Tuning a nanobody against 3-dehydroquinate dehydratase

The target is 3-dehydroquinate dehydratase from Candidatus Tremblaya phenacola: MRILLLNGININMLGIREADKYGLIDITSIIADITELCFPFGLELGFFQSNSEYMLTDYVHQTYNYIDILIINPAGHTHTSISIRDSILAVNMSFIEIHLSNITARESFRHKSYFSDISTNILIGLGVKTYYLAIKAIYSPFII

The starting binder is a nanobody (VHH): EVQLVESGGGLVQAGGSLRLSCVASGITINDNAMAWYRQPPGNERDWVATIYGDATRLADSVKGRFTVSRDNAKNTLYLQMNSLEPEDTATYYCWDNYYFIWGQGTLVTVSS

Modelled complex:
């Protein structure tokens, strides 16, 4: 089973800005941790990040036929990208939308999402833990 | 045809060094998230290292002994293995998180 973790603008900068204070978890460590988390359960983690809207759009078009589960962290693209939104609709792909910050507690222009009305689920505001919790929501030893 | 091919495995004495290569063909590895795994004889496949862009992370068991790097001009991922221990004996695999592909593996045997 293939899980694609798709990441939007500026996600490549996670963990870089405060390197002089103490170890913040970076995107490479998140990729490693989530890949390791997925592997024992037969889950193959795909990962892509781009600051470019068209690269994210093209990657959705390239991968929809062989991805079983999409998790998207659109970042700033959340509030602007009809192109990425429409790429997901065009291929009829279900997805989990995630945000590391509580966007509802930030600037008013961050309250609108072009993805939330078409997403299956949304997880907001748990920092980098949001990535791990999204994977656990797909695969959970905690049966309900 | 898209594939990853590992090489550079072999027999080495404990304390020795090897460098593994993972050459990509039919694709360009660019800044992709990629990883090294290993499978000890009779055991499950274990994560060894991840690279994304220029940033790397290594498993605690190999930290300080192994280094991961890539050369985009050669379309190749590397694993430099120093201070090898018998517990490092395994088949080593590379993985590409962008293309969802595994290499076929290269065997490393560390004798005491």

The site combines a target helix carrying Thr28, Ile31, Ala32, Thr35 and Phe39 with a strand running from Glu44 to Gln49, plus neighbors such as Arg2 and Tyr66. The nanobody's CDR2 loop and framework lie mainly against the helix, and its CDR3 loop follows the strand. Numbering is sequential along each chain, with no antibody scheme. Every structure and outcome here is computed, and none has been measured.

What happens when Tyr52Pro is made in the nanobody's CDR2?

Result: The mutant ranks far below the starting design, and the model cannot place it reliably. Tyr52 rests against target Ile27, Thr28, Ile31 and Phe47. Proline probably cannot fill that largely hydrophobic patch, and it may also distort the loop.

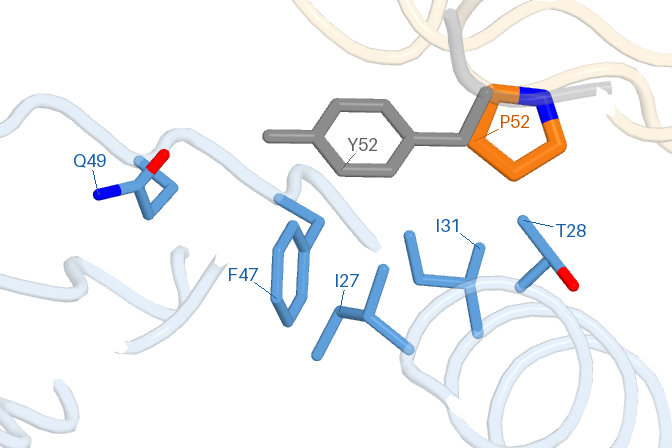
Tyr52Pro beside target Ile27, Thr28, Ile31 and Phe47, with the old side chain gray, the new one orange and target residues blue. Dashes in these pictures mark polar contacts in a single prediction; only those that persist from model to model count as bonds in the text.

How does the nanobody fare with Asp31Asn in CDR1, Gly53Leu in CDR2 and Phe100Ile in CDR3?

Result: It ranks higher and becomes the running best. Binder positions 31 and 53 make no stable contact before or after. Ile100 keeps target Arg2 and Gly46 and adds Glu44, but gives up Phe100's hydrophobic partners, including Leu4 and Ile67. Binder Trp95 gains target Thr35 and Phe39. These contacts do not reveal which substitution helps.

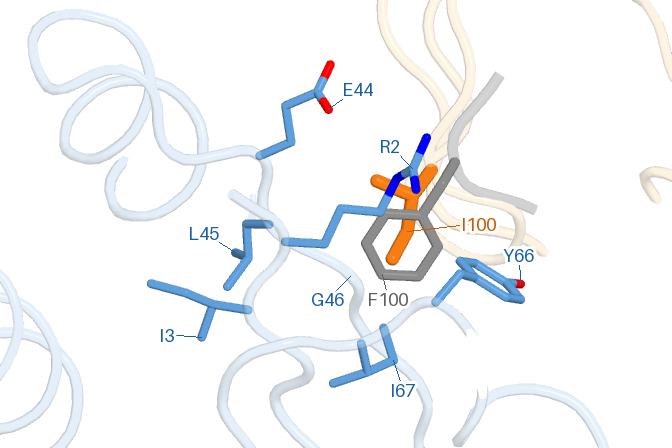
Phe100Ile with target Arg2, Glu44, Gly46, Tyr66 and Ile67.

What do Ala33Tyr, Tyr52Lys and Ile100Lys do together?

Result: The mutant is far less likely to bind, by the model, and has no dependable pose. Tyrosine may crowd target Ile31, which binder Ala33 touches. Lys52 brings charge to a greasy patch, and Lys100 could be repelled by target Arg2. Any of these might be responsible.

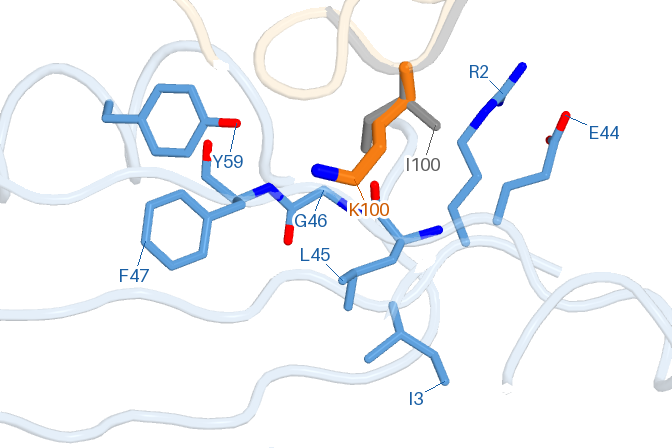
Ile100Lys, laid onto the earlier design's pose, near target Arg2, Glu44 and Gly46.

What about Thr50Tyr and Thr56Ile in CDR2, with Asn97Gly in CDR3?

Result: Predicted affinity falls sharply. Binder Asn97 hydrogen-bonds to target Thr35 and the Leu45 backbone, and glycine loses both, keeping only the backbone-to-backbone bond with Phe47. Binder Tyr50 reaches beyond target Ala32 to Thr28 and Ile31, while Ile56 makes no lasting contact. The missing side chain at 97 is a plausible cause, though not an isolated one.

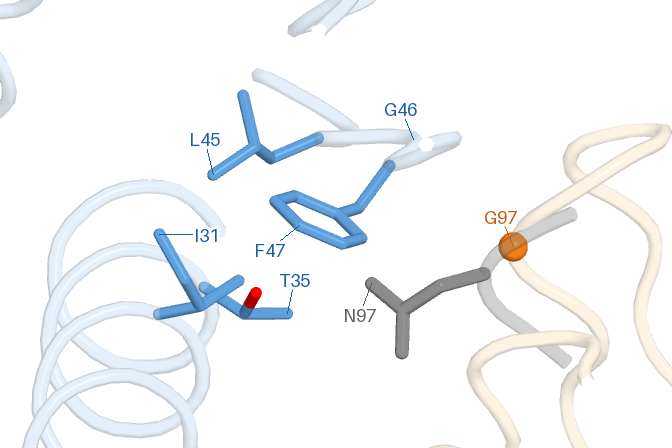
Asn97Gly with target Thr35, Leu45 and Phe47.

What does Asn97Tyr do on its own?

Result: Predicted affinity rises, making this the running best. Tyr97 gives up the hydrogen bond to the target's Leu45 backbone but retains those to Thr35 and the Phe47 backbone, and adds packing against Ile31, Leu45, Gly46 and Phe47. Tyrosine seems to suit this spot between helix and strand, offering a ring for the hydrophobic surface and a hydroxyl for the threonine.

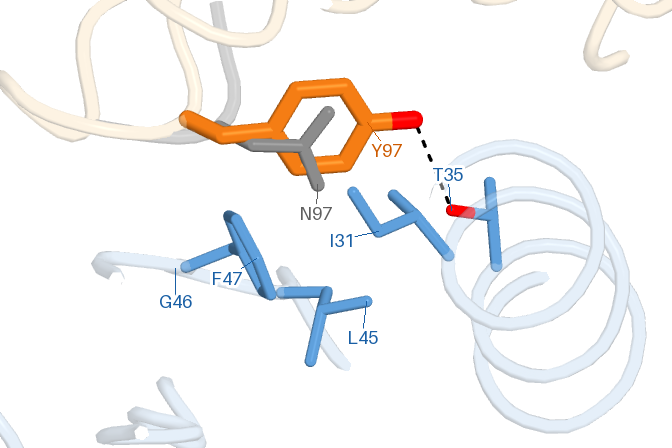
Asn97Tyr among target Ile31, Thr35, Leu45, Gly46 and Phe47.

How do Ala55Leu, Tyr97Phe and Ile100Val compare?

Result: This mutant ranks lower than the running best. Phe97 packs as tyrosine does but has no hydroxyl to bond with target Thr35. The shorter Val100 loses target Gly46, while Leu55 adds target Asp26 to its Thr28 contact. Either loss could matter.

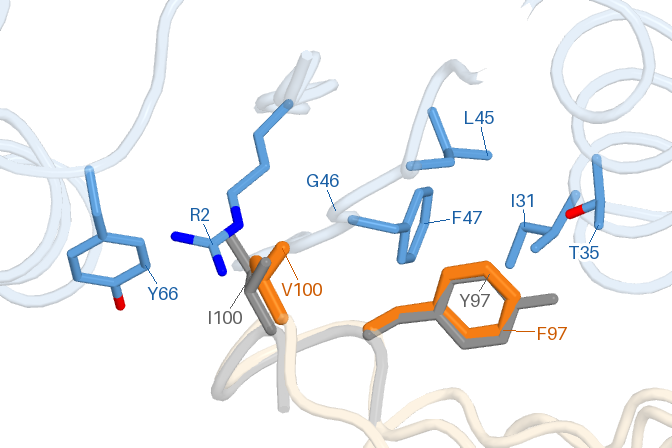
Tyr97Phe and Ile100Val with target Arg2, Thr35, Gly46 and Tyr66.

And if Tyr97Phe comes with Ala55Thr and Tyr99Ile?

Result: Binding is less likely, by the model. Binder position 99 only grazes target Tyr66 with either side chain, and Thr55 merely brushes target Asp26 and Thr28. Position 100 is unchanged this time, which points more toward the lost hydrogen bond from 97 to target Thr35.

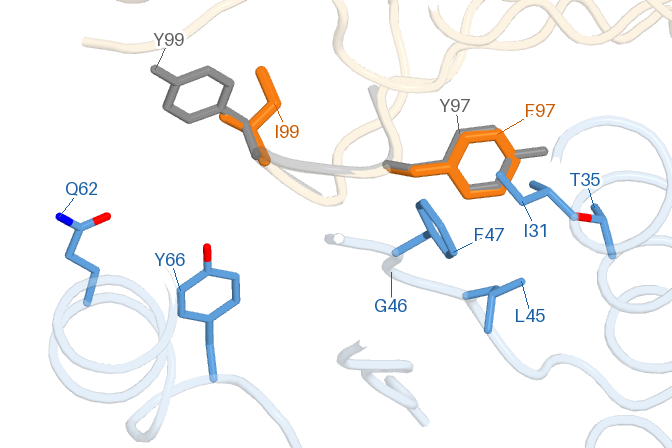
Tyr97Phe and Tyr99Ile with target Thr35, Phe47 and Tyr66.

What is the effect of Tyr97Asp alone?

Result: The ranking drops steeply, and no convincing complex emerges. Aspartate can accept hydrogen bonds, but it removes the ring and would put a negative charge beside target Ile31, Leu45 and Phe47. Burying that charge is probably costly.

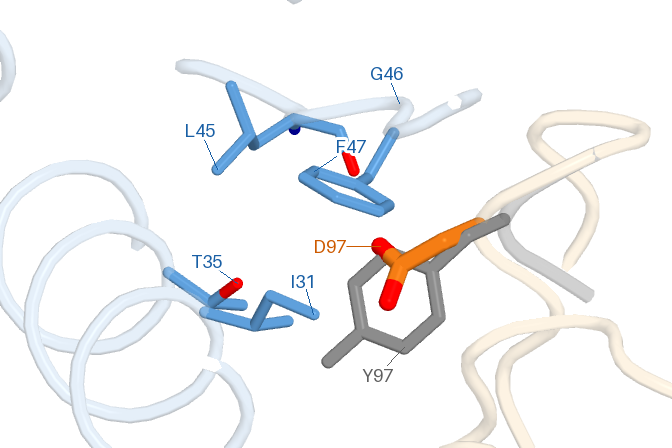
Tyr97Asp with target Ile31, Thr35, Leu45 and Phe47.

Where do Thr50Tyr, Tyr97Ile and Ile100Leu leave the design?

Result: It ranks far lower, with its placement uncertain. Ile97 offers neither a ring nor a hydrogen-bonding side chain for target Thr35. Tyr50 adds bulk where threonine sits lightly against the target helix, and Leu100 reshapes the side chain facing target Arg2 and Tyr66. Their effects cannot be separated.

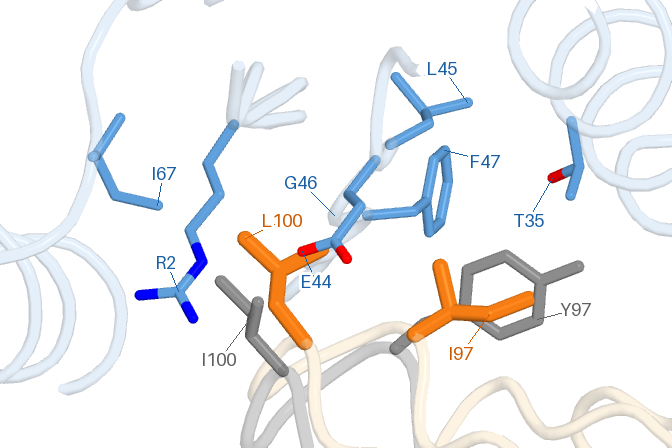
Tyr97Ile and Ile100Leu with target Arg2, Thr35, Gly46 and Phe47.

How does Ala55Pro fare alongside Tyr97Phe and Ile100Val?

Result: Predicted affinity falls. Phe97 again lacks the bond to target Thr35, both it and Val100 lose target Gly46, and Pro55 only skims target Asp26 and Thr28. Binder Leu53 picks up target Asn12 and Thr28, apparently without making up the difference.

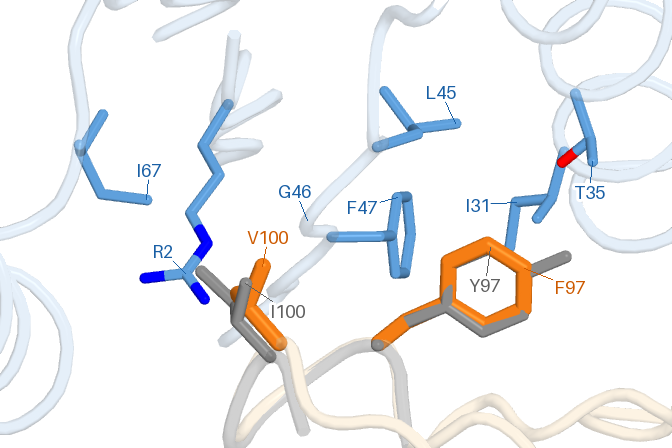
Tyr97Phe and Ile100Val with target Arg2, Ile31, Thr35 and Gly46.

What follows from Thr50Asp, Tyr52Asp and Ile100Thr?

Result: The model finds binding much less likely and settles on no pose. The aspartates would face the hydrophobic surface around target Ile31, with Tyr52's ring gone. Thr100 also makes the side chain near target Tyr66 smaller and more polar. Each could contribute.

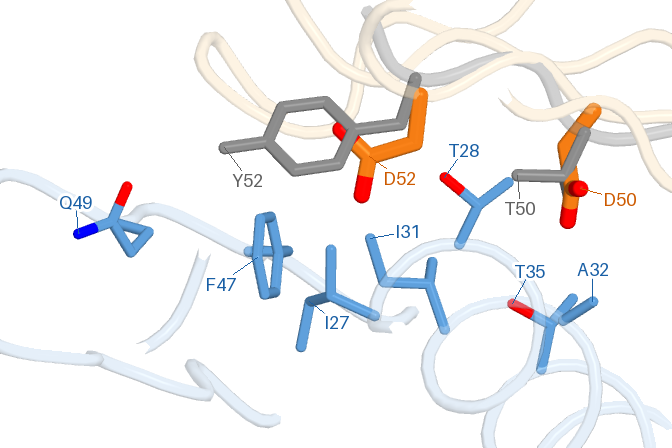
Thr50Asp and Tyr52Asp, laid onto the earlier design's pose, near target Ile27, Ile31, Ala32 and Phe47.

What does Arg57Val change in CDR2?

Result: The mutant ranks about level with the running best, so Arg57 stays. Valine loses the salt bridge to target Asp33, keeps Ala32 and adds packing on Thr28 and Ser29. Either the salt bridge is worth little or the new packing offsets it.

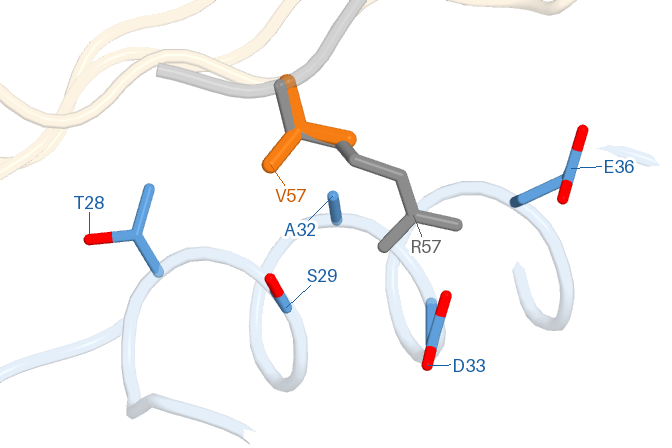
Arg57Val with target Thr28, Ser29, Ala32 and Asp33.

How do Tyr52Arg, Ala55Val and Tyr97Phe work together?

Result: The mutant ranks lower. Arg52 still lies on target Ile27, Thr28 and Phe47 and hydrogen-bonds to Gln49, but loses Ile31 and the backbone bond to Thr28. Val55 touches target Thr28 as alanine does. Phe97 again lacks the bond to target Thr35, a shared loss that may explain why these phenylalanine mutants trail.

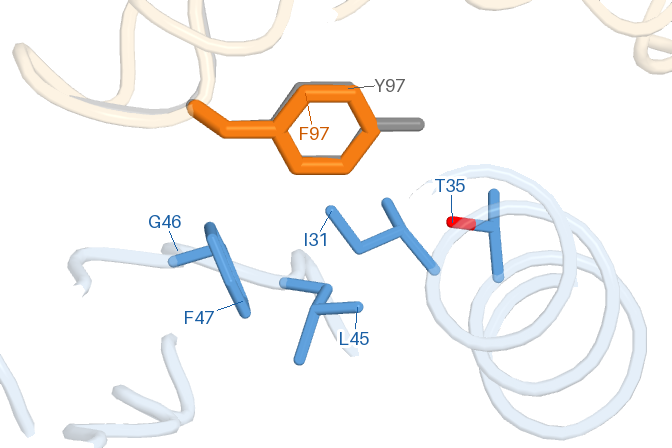
Tyr97Phe with target Ile31, Thr35, Leu45 and Phe47.

What happens with Tyr98Gln in CDR3?

Result: Predicted affinity is essentially unchanged, and the running best keeps Tyr98. Glutamine stops packing on target Tyr59 but preserves the Phe48 contact and the backbone hydrogen bond to Tyr59. A ring appears unnecessary here, perhaps because that bond does not depend on the side chain.

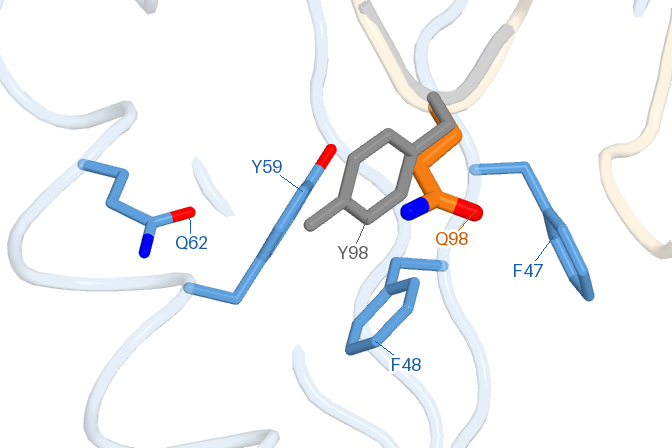
Tyr98Gln with target Phe48 and Tyr59.

What do Tyr52Trp, Tyr98Arg and Ile100Phe deliver?

Result: The mutant ranks higher and takes over as the running best. Trp52 loses the backbone bond to target Thr28 but keeps tyrosine's packing and extends it to Asn12 and Gln49. Arg98 preserves the contacts with target Phe48 and Tyr59. Phe100, the original residue, regains target Leu4, Leu45 and Ile67. Broader aromatic coverage is a reasonable explanation, though no single substitution can be credited.

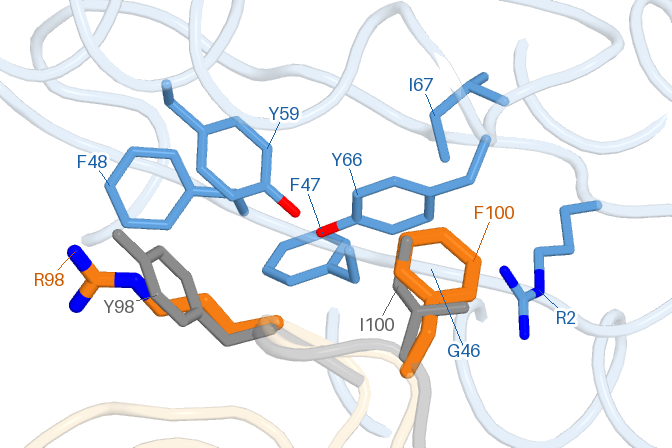
Tyr98Arg and Ile100Phe with target Arg2, Phe48, Tyr59, Tyr66 and Ile67.

What comes of Ala55Asn, Trp95Leu and Tyr97Trp?

Result: Predicted affinity drops a long way. Binder Trp95 packs on target Glu44 and hydrogen-bonds to the Leu45 backbone, and leucine does neither. Trp97 still bonds to target Thr35 but trades Leu45 and Gly46 for packing on Ala32 and Thr35. Asn55 hardly reaches target Thr28. A looser hold on the strand may be the cause.

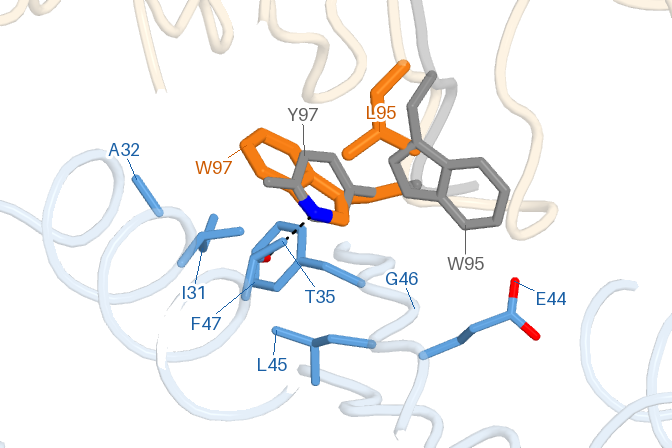
Trp95Leu and Tyr97Trp with target Thr35, Glu44, Leu45 and Gly46.

How does the design respond to Thr50Pro, Arg57Ser and Tyr97Arg?

Result: It ranks much lower. Arg97 keeps the bond to target Thr35 and bonds to the Leu45 backbone instead of packing on that residue, but it brings charge to a hydrophobic spot. Pro50 swaps target Ile31 for Thr28, and Ser57 holds only its bond to target Ser29. Binder Trp52 slips off target Thr28 and Ile31, and binder Asp46 comes near the like-charged target Glu36, suggesting a shifted fit.

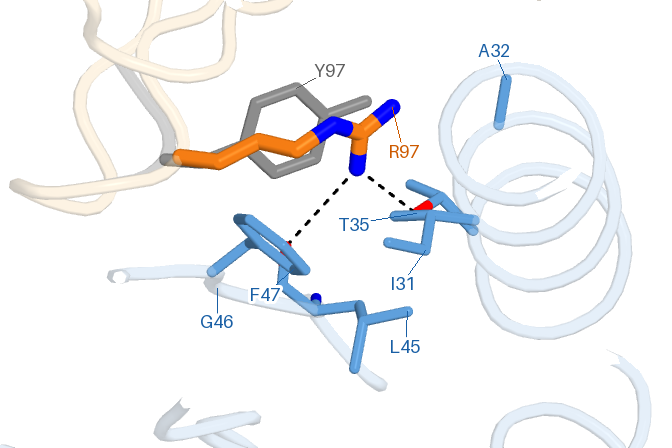
Tyr97Arg with target Ile31, Thr35, Leu45 and Phe47.

The best design overall is the Tyr52Trp, Tyr98Arg and Ile100Phe mutant, which ranks far above the start and has a confidently predicted interface. Its net substitutions are Asp31Asn, Tyr52Trp, Gly53Leu, Asn97Tyr and Tyr98Arg.

Its sequence is: EVQLVESGGGLVQAGGSLRLSCVASGITINNNAMAWYRQPPGNERDWVATIWLDATRLADSVKGRFTVSRDNAKNTLYLQMNSLEPEDTATYYCWDYRYFIWGQGTLVTVSS

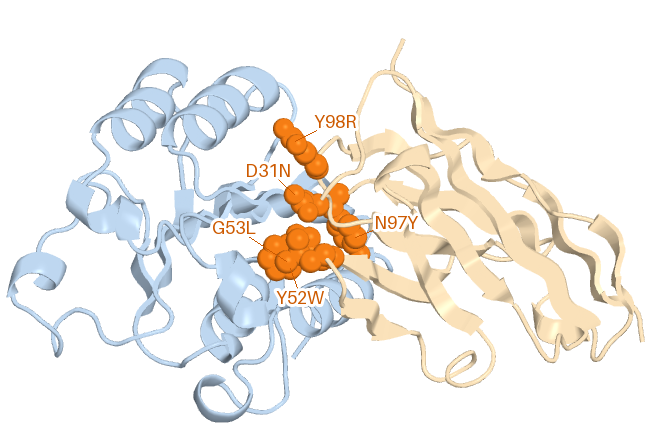
The final complex, with the target pale blue, the binder pale orange and side chains that differ from the start as orange spheres.

For this target, the predictions favor aromatic side chains over the hydrophobic surface where helix meets strand. The clearest case is tyrosine at binder position 97, which covers target Ile31, Leu45 and Phe47 while hydrogen-bonding to Thr35. That bond alone seems insufficient, since mutants that make it with asparagine, tryptophan or arginine rank lower. Position 52 appears to want tyrosine or tryptophan against target Ile27, Ile31 and Phe47.

In the best design, binder Trp95 holds the target strand, Phe100 reaches target Leu4, Tyr66 and Ile67 (isoleucine also serves at 100), and framework Tyr37, Trp47 and Trp102 back up the helix contacts. Binder positions 57 and 98 are more forgiving, accepting valine and glutamine respectively. The predictions argue against proline at 52 and aspartate at 97. Less directly, because those substitutions come in groups, they discourage other charges at these positions, dropping the hydroxyl at 97, shrinking Trp95, and putting bulk, charge or proline at 50.